# Minibinder edits against a serine hydrolase family protein

Target, a serine hydrolase family protein: MPPIIIIHGAYGSPEENWIPWLKRELERLGCRVYVPRFPTPKGQTLDNWMRVFEDFKEYVDEDTIFIGHSLGPSFILNLLEGCGLHDDDDNDANDADDDYGDDACMPSSRCNSKPLTVKAAFLVSGFTGLLNNPIFDTINKTFVDKPFNWQRIRQGCKKFYVFHSDNDPYVPLSKAKDLAANLGTKVILIKNGGHLNEKAGYTRFELLLERVKGMI

Starting minibinder: MSELSDRLEALLAAENLDESGREILEALQEILEEEAEELELSEEQVDELREVIFVIAEALEDRGHFDEEELEEAFRQFIRFVADNHSFSFFQ

A model of the two together, with the target as the first chain:
């Protein structure tokens, strides 16, 4: 059964919205489910979130499924764009460093020479770029206000799903359409779902579970 | 009561922000106090939002591009986003 990693959004946690419910449902199916706790709003930077994720890189393999909400999708894109879902750039004071060179499987490597292609990414209410709200744009900047290498991202993951509601009050549907176009997929449109959060009634998200089960 | 509130006071006293940044900080603080009362935000939510105010004030004093009215409306929208999420209440 695949490892599943769920990435919460800005101002979020592992205990919010549909995340606890989805974790339970997937664990009942025999999946290993990890939900890292990322710093937010204090310390909400890409670098800090990457630092937290170092503890979870060992669970990532070619069968891994990522699931993200809101800012979580852009963090997932940053993970996939980076060459290091493997911990080789860990550069931990690992003694193997002396002969590490590259897991000994390659004589020398660019930081991106360890290709890992994960199985799927489910991007819920996700976005890249600016939302044209100076508050959100400032706190999200390090995740979203950058050029993305979409070809590299697509090579890092076999299949993408993009979920977005038609009335998200924070993230315009156009952002989801742009995201889906860049990923070579379509938007799975949710009517009247708001931000697909608890306020909109999303303490469960059955369609998401159904689609994830189709990739287990 | 919160360490964050004490940090904000220390930064203001050290004058880390220019006058523009201090004006932004004060305007956002007033909005936070109004919205926190109306939305019944917890003390923890208010303290976290005060940290966000400082980050915004510092970032925007360097840019100089934002209309004050536009910034205030954007912050009210952000506060409503915070009120719509229960991410820190844990399990109980």
């Amino acid at each position: 059964m695949p490892p599943i990693i769920i990435i919460h959004g800005a101002y979020g946690s592992p205990e919010e919205n549909w995340i606890p419910w989805l974790k339970r449902e997937l664990e009942r199916l025999g999946c290993r489910v990890y939900v890292p706790r990322f710093p937010t709003p204090k310390g909400q930077t890409l670098d800090n979130w990457m630092r937290v994720f170092e503890d979870f890189k060992e669970y990532v393999d070619e069968d891994t499924i990522f699931i993200g909400h809101s800012l979580g999708p852009s963090f997932i894109l940053n993970l996939l764009e980076g060459c290091g879902l493997h911990d080789d750039d860990d550069n931990d004071a690992n003694d193997a460093d002396d002969d590490y060179g590259d897991d000994a499987c390659m004589p020398s490597s660019r930081c991106n020479s360890k290709p890992l292609t994960v199985k799927a990414a489910f991007l819920v209410s996700g976005f890249t770029g600016l939302l044209n709200n100076p508050i959100f744009d400032t706190i999200n900047k390090t995740f979203v206000d950058k050029p993305f290498n979409w070809q590299r991202i697509r090579q890092g993951c076999k299949k993408f799903y993009v979920f977005h509601s038609d009335n998200d009050p924070y993230v315009p549907l156009s952002k989801a359409k742009d995201l889906a176009a860049n990923l070579g997929t379509k938007v799975i449109l949710i009517k009247n779902g708001g931000h697909l959060n608890e306020k909109a009634g999303y303490t469960r998200f059955e369609l998401l579970l159904e689609r994830v089960k189709g990739m287990i | 009561m919160s360490e964050l509130s004490d940090r904000l006071e220390a930064l203001l006293a050290a004058e880390n922000l220019d006058e523009s940044g201090r004006e932004i900080l004060e305007a956002l603080q007033e909005i936070l106090e109004e919205e926190a009362e109306e939305l019944e935000l917890s003390e923890e939510q208010v303290d976290e939002l005060r940290e966000v105010i400082f980050v915004i004030a510092e970032a925007l004093e360097d840019r100089g591009h934002f209309d004050e009215e536009e910034l205030e409306e954007a912050f009210r929208q952000f506060i409503r986003f915070v009120a719509d999420n229960h991410s820190f209440s844990f399990f109980q």

Nothing was tested at the bench; all structures and effects on binding came from computation.

1. The first mutant combined V52A, F75L, F81S and F90Y. On binder helix 4, F75 had rested on target I135, and F81 on target Y11, F136 and Y170. V52 on helix 3 had grazed target P41, I135 and I139, while loop residue F90 had no lasting contact. Relative to the starting design, the predicted outcome was a large loss. No reliable bound structure emerged. Replacing a phenyl ring with a small, polar serine probably left the target's aromatic patch uncovered, though the other edits may have contributed.

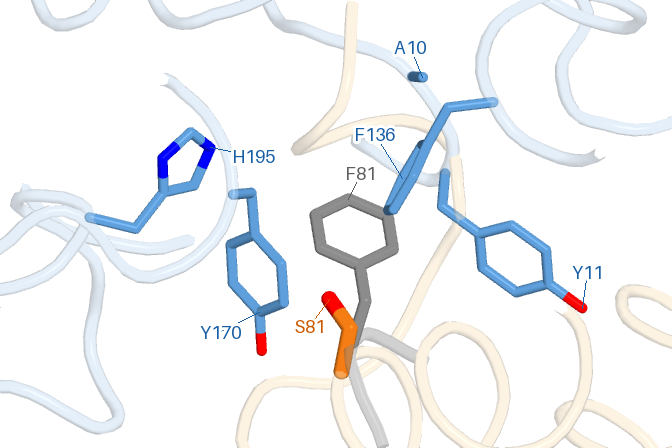
F81S overlaid on the earlier pose near target Y11, F136 and Y170, with the old side chain gray, the new one orange and target residues blue. Throughout, dashed lines are the polar contacts of just the one model drawn; the text follows the consensus of the predictions, so the two can differ.

2. This mutant carried G21A, I56T, D62E and N85D. I56 on helix 3 had leaned on target I135 and T138, and N85 on helix 4 had brushed target E16 and N197. G21 and D62 had no regular partners. The predicted consequence for complex formation was a large loss, and the binder could not be placed with confidence. Threonine may have been too polar beside target I135, and the new aspartate may have repelled target E16.

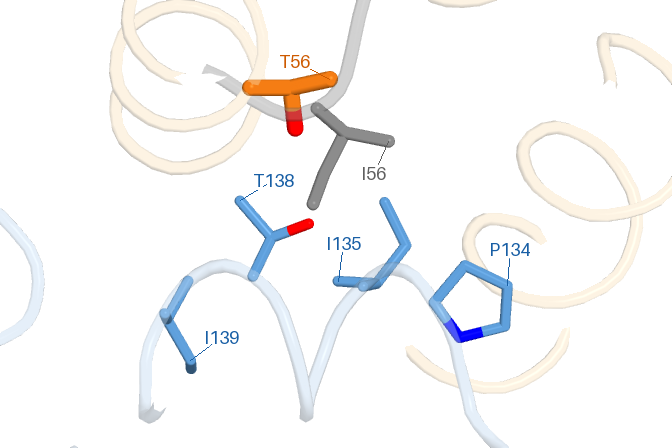
I56T with target P134, I135, T138 and I139.

3. Q77N and F81I both lay on helix 4, where Q77 had hydrogen-bonded to target N133 and F81 had covered the aromatic patch. Predicted binding was sharply down against the starting design, with no dependable pose. Asparagine has less reach than glutamine, and isoleucine lacks a flat ring face, so either could have been responsible.

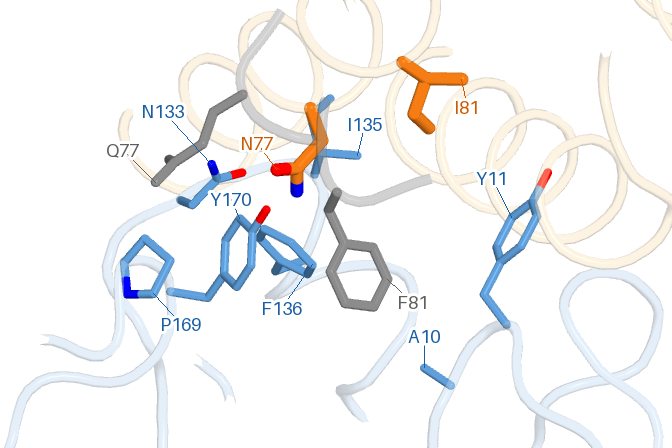
F81I and Q77N overlaid on the earlier pose, with target Y11, N133, F136 and Y170.

4. L71P and Q77Y changed a helix 4 leucine that had sat against target P134 and I135, along with the partner of target N133. The mutant was predicted to be strongly affinity-lowering. Its position on the target was unresolved. Proline cannot donate a backbone hydrogen bond and plausibly distorted the helix, although the bulky tyrosine was not tested separately.

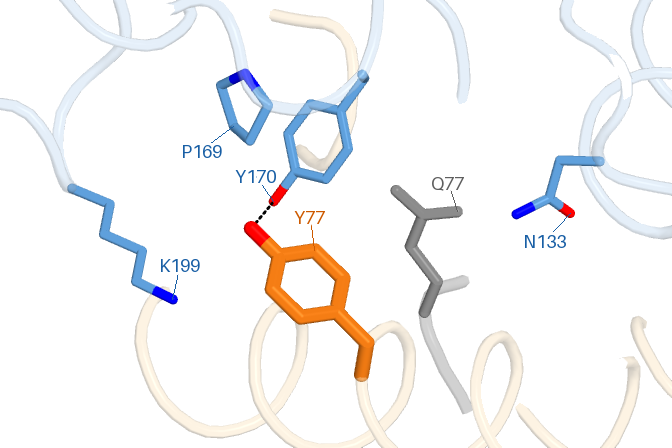
Q77Y with target N133, P169, Y170 and K199.

5. Q77D and F81H again altered the residues facing target N133 and the aromatic patch. With these edits, the target was predicted to find the binder a looser partner. The pose shifted, D77 made no lasting contact, and H81 kept only target Y170. Histidine was probably too small and polar to span the surface that phenylalanine had covered.

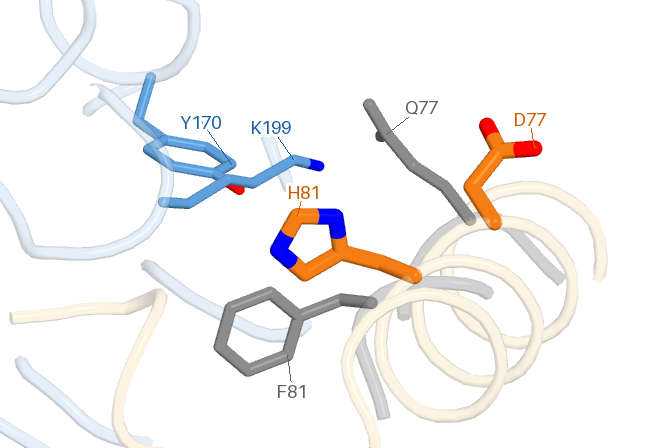
F81H and Q77D with target Y170 and K199, the old binder overlaid on the new pose.

6. This mutant paired F78H with S87K. F78 on helix 4 had nestled among target Y11, I135, F136 and I139, and loop residue S87 had hydrogen-bonded to the backbone of target Y11. The predicted outcome, compared with the starting design, was a large gain, and both edits were carried forward. H78 still lay against target Y11, I135 and F136 and added a hydrogen bond to Y11. K87 had no steady partner, and the links from Q77 to target N133 and D84 to target K199 disappeared. A ring that could both pack and hydrogen-bond likely suited the tyrosine, but neither edit was isolated.

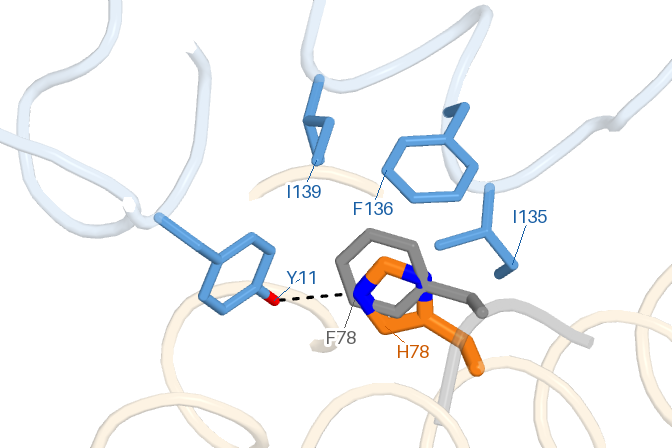
F78H with target Y11, I135, F136 and I139.

7. E51D and I56V shortened helix 3 residues that had touched target K42 and target I135 and T138, respectively. They made no clear difference to predicted complex formation, so mutant 6 remained the best design so far. V56 kept its partners, while D51 only skimmed target K42. V52 gained target P41, but F66 and E70 left target P134. Preserving charge and hydrophobic character probably made these trims tolerable.

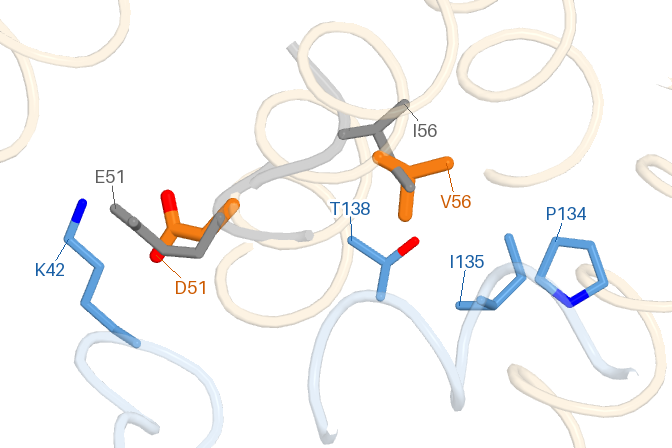
I56V and E51D with target K42, P134, I135 and T138.

8. The edits were E48P, E51K, L71Y and F81I. On helix 3, E48 had touched target Y11 and P41, and E51 target K42. On helix 4, L71 had met target P134 and I135, and F81 the aromatic patch. Predicted binding fell far below that of the best design so far. P48 and K51 kept their partners, but Y71 lost target I135 and I81 lost target Y11. Thinner hydrophobic packing, a helix proline and a lysine beside target K42 were all plausible costs.

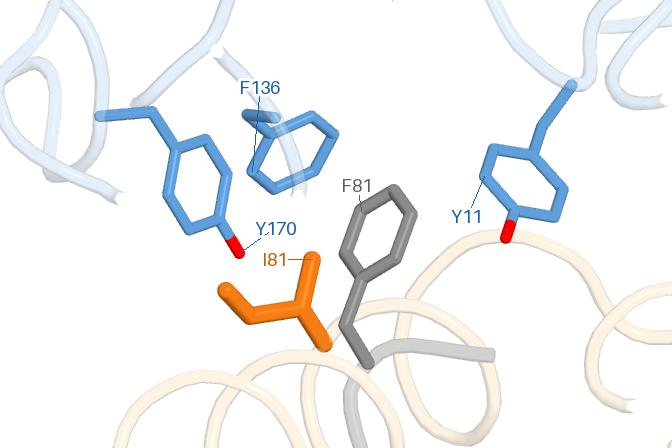
F81I with target Y11, F136 and Y170.

9. This mutant combined R22V, E51D, V55I and A83V. On helix 3, E51 had rested on target K42, and V55 had just reached target T138 and I139. R22 and A83 had no consistent target contact. The mutant was predicted to be affinity-enhancing and became the best design so far, with all its edits retained. I55 settled against target P41 and I139, D51 stayed on target K42, and V22 and V83 remained without partners. K87 formed a salt bridge with target E16, and R7 no longer sat near the like charge of target K42. Isoleucine's extra carbon may have filled a gap, though the credit could not be apportioned.

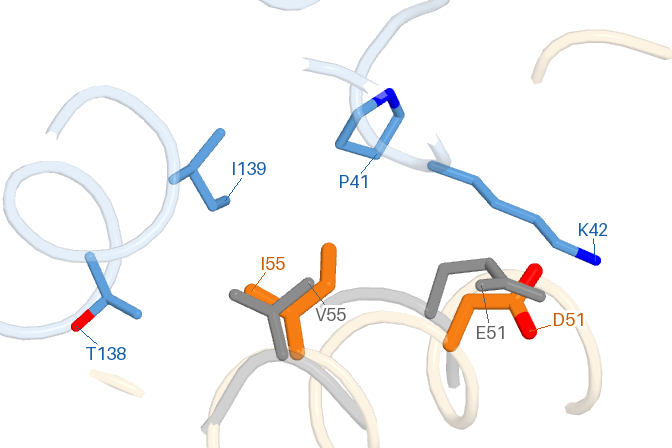
V55I and E51D with target P41, K42, T138 and I139.

10. E48L and L71Y replaced a helix 3 glutamate, by then without a steady contact, and the leucine on target P134 and I135. The target was predicted to find this a much looser partner than the best design so far. L48 reached target Y11 and P41, but the pose moved, Y71 held only target P134, and K87 lost its salt bridge. As in mutant 8, tyrosine seemed a poor fit for the leucine's space.

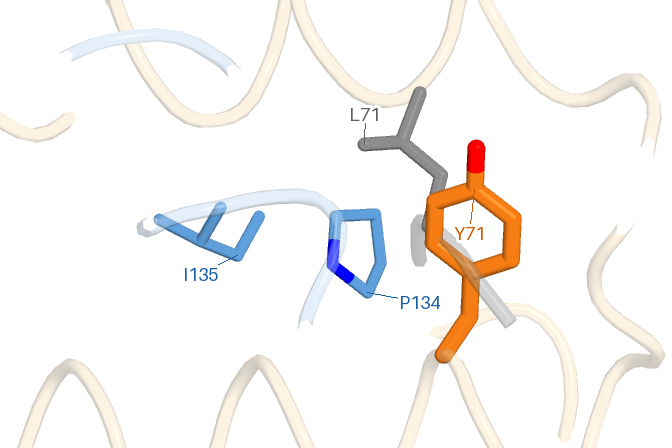
L71Y with target P134 and I135.

11. I31V and A74G changed a helix 2 residue with no steady target contact and a helix 4 alanine that had abutted target P134. Against the best design so far, the predicted outcome was a loss. V31 still had no partner. The G74 backbone hydrogen-bonded to target N133, and N85 to target Y170 and N197, but F66 and E70 left target P134 and L71 left target I135. Removing the methyl group probably loosened this cluster, and glycine also tends to destabilize helices.

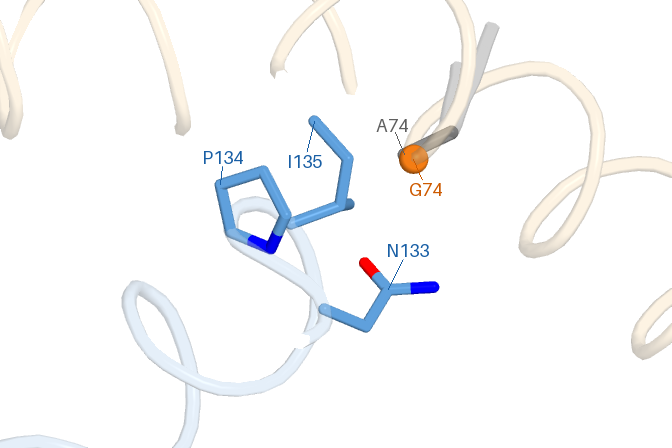
A74G with target N133, P134 and I135.

12. This mutant carried E70L, L71F, F75Y and Q92I. On helix 4, E70 had touched target P134, L71 target P134 and I135, and F75 target I135. The terminal Q92 had no regular partner. The predicted effect on complex formation was a large loss. The edited helix positions kept their partners, yet the pose shifted, F66 left target P134 and K87 left target Y11. Larger side chains may have displaced the binder, though their own contacts did not explain the drop.

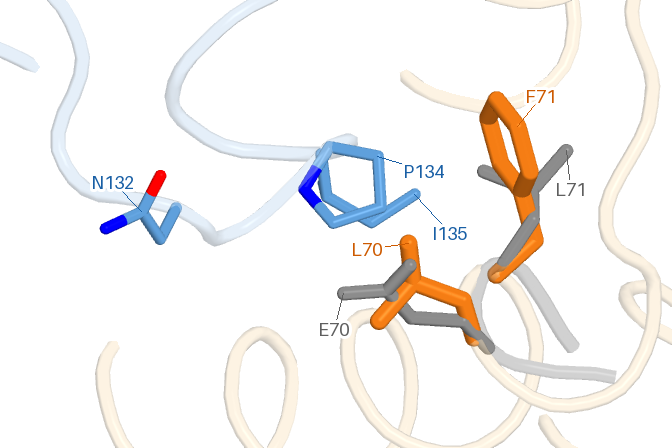
L71F and E70L with target N132, P134 and I135.

13. L71M and F75H altered the helix 4 residues that had both pressed on target I135. Predicted binding was far down against the best design so far, and no trustworthy complex was obtained. Unlike H78, a histidine at 75 would probably have faced an aliphatic surface with no hydrogen-bond partner. The more flexible methionine may also have packed less well.

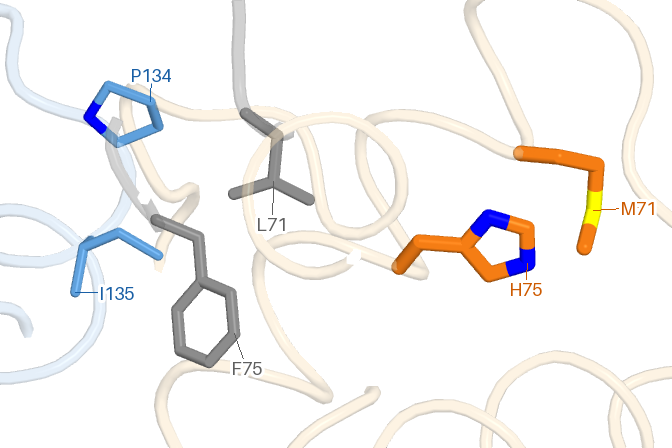
L71M and F75H overlaid on the earlier pose, with target P134 and I135.

14. E70R and A74G replaced residues a helix turn apart, both of which had touched target P134. The mutant was predicted to be affinity-lowering relative to the best design so far. R70 hydrogen-bonded to the backbone of target N132, and the G74 backbone to target N133, while these positions and F66 all lost target P134. The new polar links apparently did not make up for uncovering the proline.

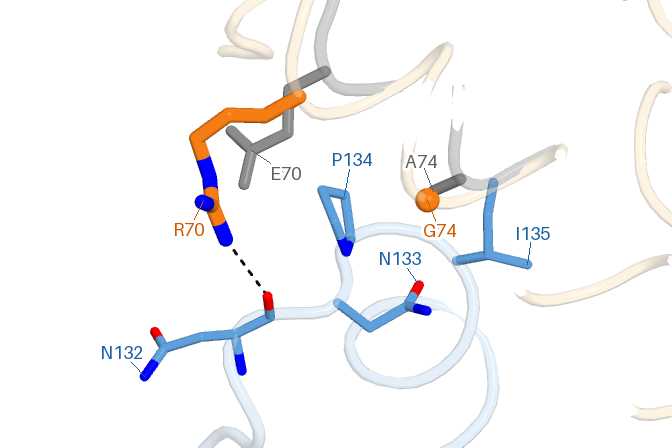
A74G and E70R with target N132, N133, P134 and I135.

15. V52T and A74G changed a helix 3 valine that had lightly touched target Y11 and I135, and the alanine on target P134. The target was predicted to hold this mutant much more loosely than the best design so far. T52 hydrogen-bonded to target Y11, and the G74 backbone and Q77 to target N133. However, F66, E70 and L71 all came off target P134, again suggesting that packing there mattered more than added hydrogen bonds.

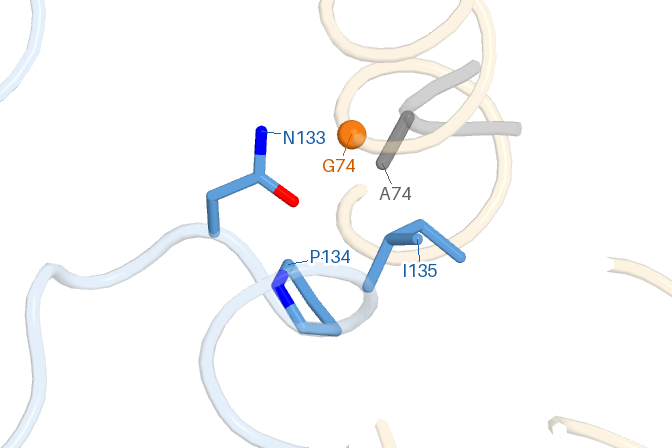
A74G with target N133, P134 and I135.

16. E48L and E70R replaced the unengaged helix 3 glutamate and the helix 4 glutamate on target P134. The predicted outcome, set against the best design so far, was a loss. L48 met target Y11 and P41, and R70 traded target P134 for the backbone of target N132. K87 lost both target Y11 and E16. Its salt bridge had also broken with E48L in mutant 10, so the leucine may have disturbed that loop.

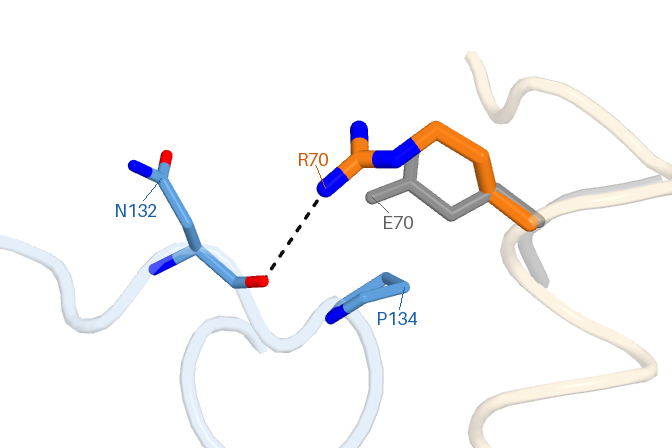
E70R with target N132 and P134.

17. This mutant combined I55V, E70L, F81E and N85D. I55 had lain against target P41 and I139, E70 against target P134, and F81 against the aromatic patch, while N85 had grazed target K199. The predicted consequence for complex formation was a large loss against the best design so far. The pose shifted, V55 kept only target I139, L70 scarcely reached target P134, and E81 kept only target Y170. D85 gained a hydrogen bond to target Y170 and a salt bridge with target K199, but I56 lost its packing. A charge on the aromatic patch was a likely cost.

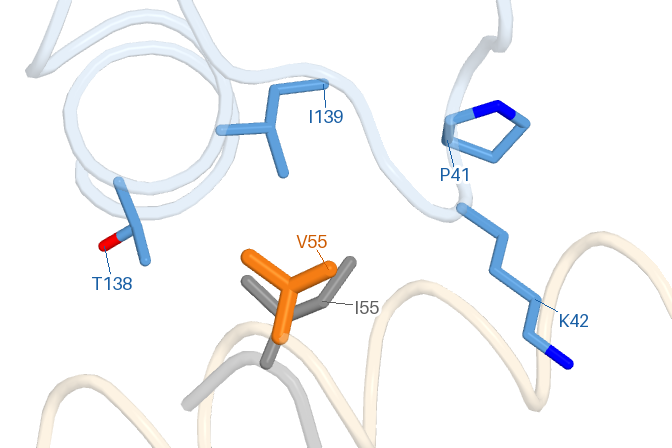
I55V with target P41, K42, T138 and I139.

The overall best was mutant 9, which carried R22V, E51D, V55I, F78H, A83V and S87K. It had a confidently modelled interface and was predicted to bind far better than the starting design.

Final sequence: MSELSDRLEALLAAENLDESGVEILEALQEILEEEAEELELSEEQVDELRDVIFIIAEALEDRGHFDEEELEEAFRQHIRFVVDNHKFSFFQ

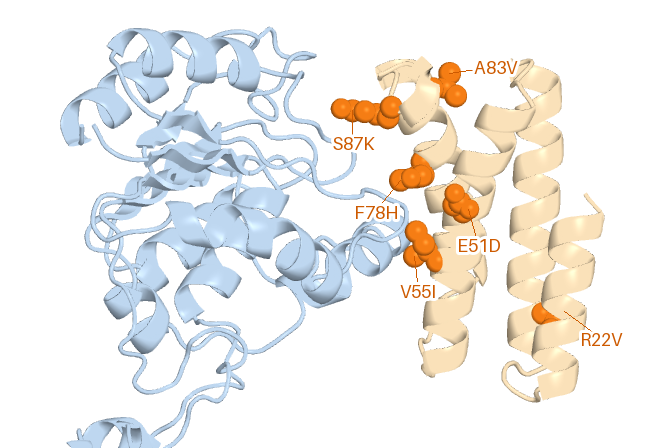
The final complex, with the target pale blue, the binder pale orange and side chains that differ from the start as orange spheres.

The predictions favored close, mostly hydrophobic cover of target P134 and I135 by binder F66, E70, L71, A74 and F75. On helix 3, they favored isoleucine at 55 against target P41 and I139, a branched hydrophobic residue at 56 against target I135 and T138, and an acidic residue at 51 beside target K42. Around target Y11, the preferred binder had a hydrogen-bonding histidine at 78, valine at 82, and phenylalanine at 81 reaching across to target F136 and Y170. Its K87 linked target Y11 and E16.

Edits always came in groups, so preferences at single positions remained inferences. The predictions argued against replacing L71, F75 or F81, placing glycine at 74 or proline in the contact helices, and giving up packing on target P134 for extra hydrogen bonds.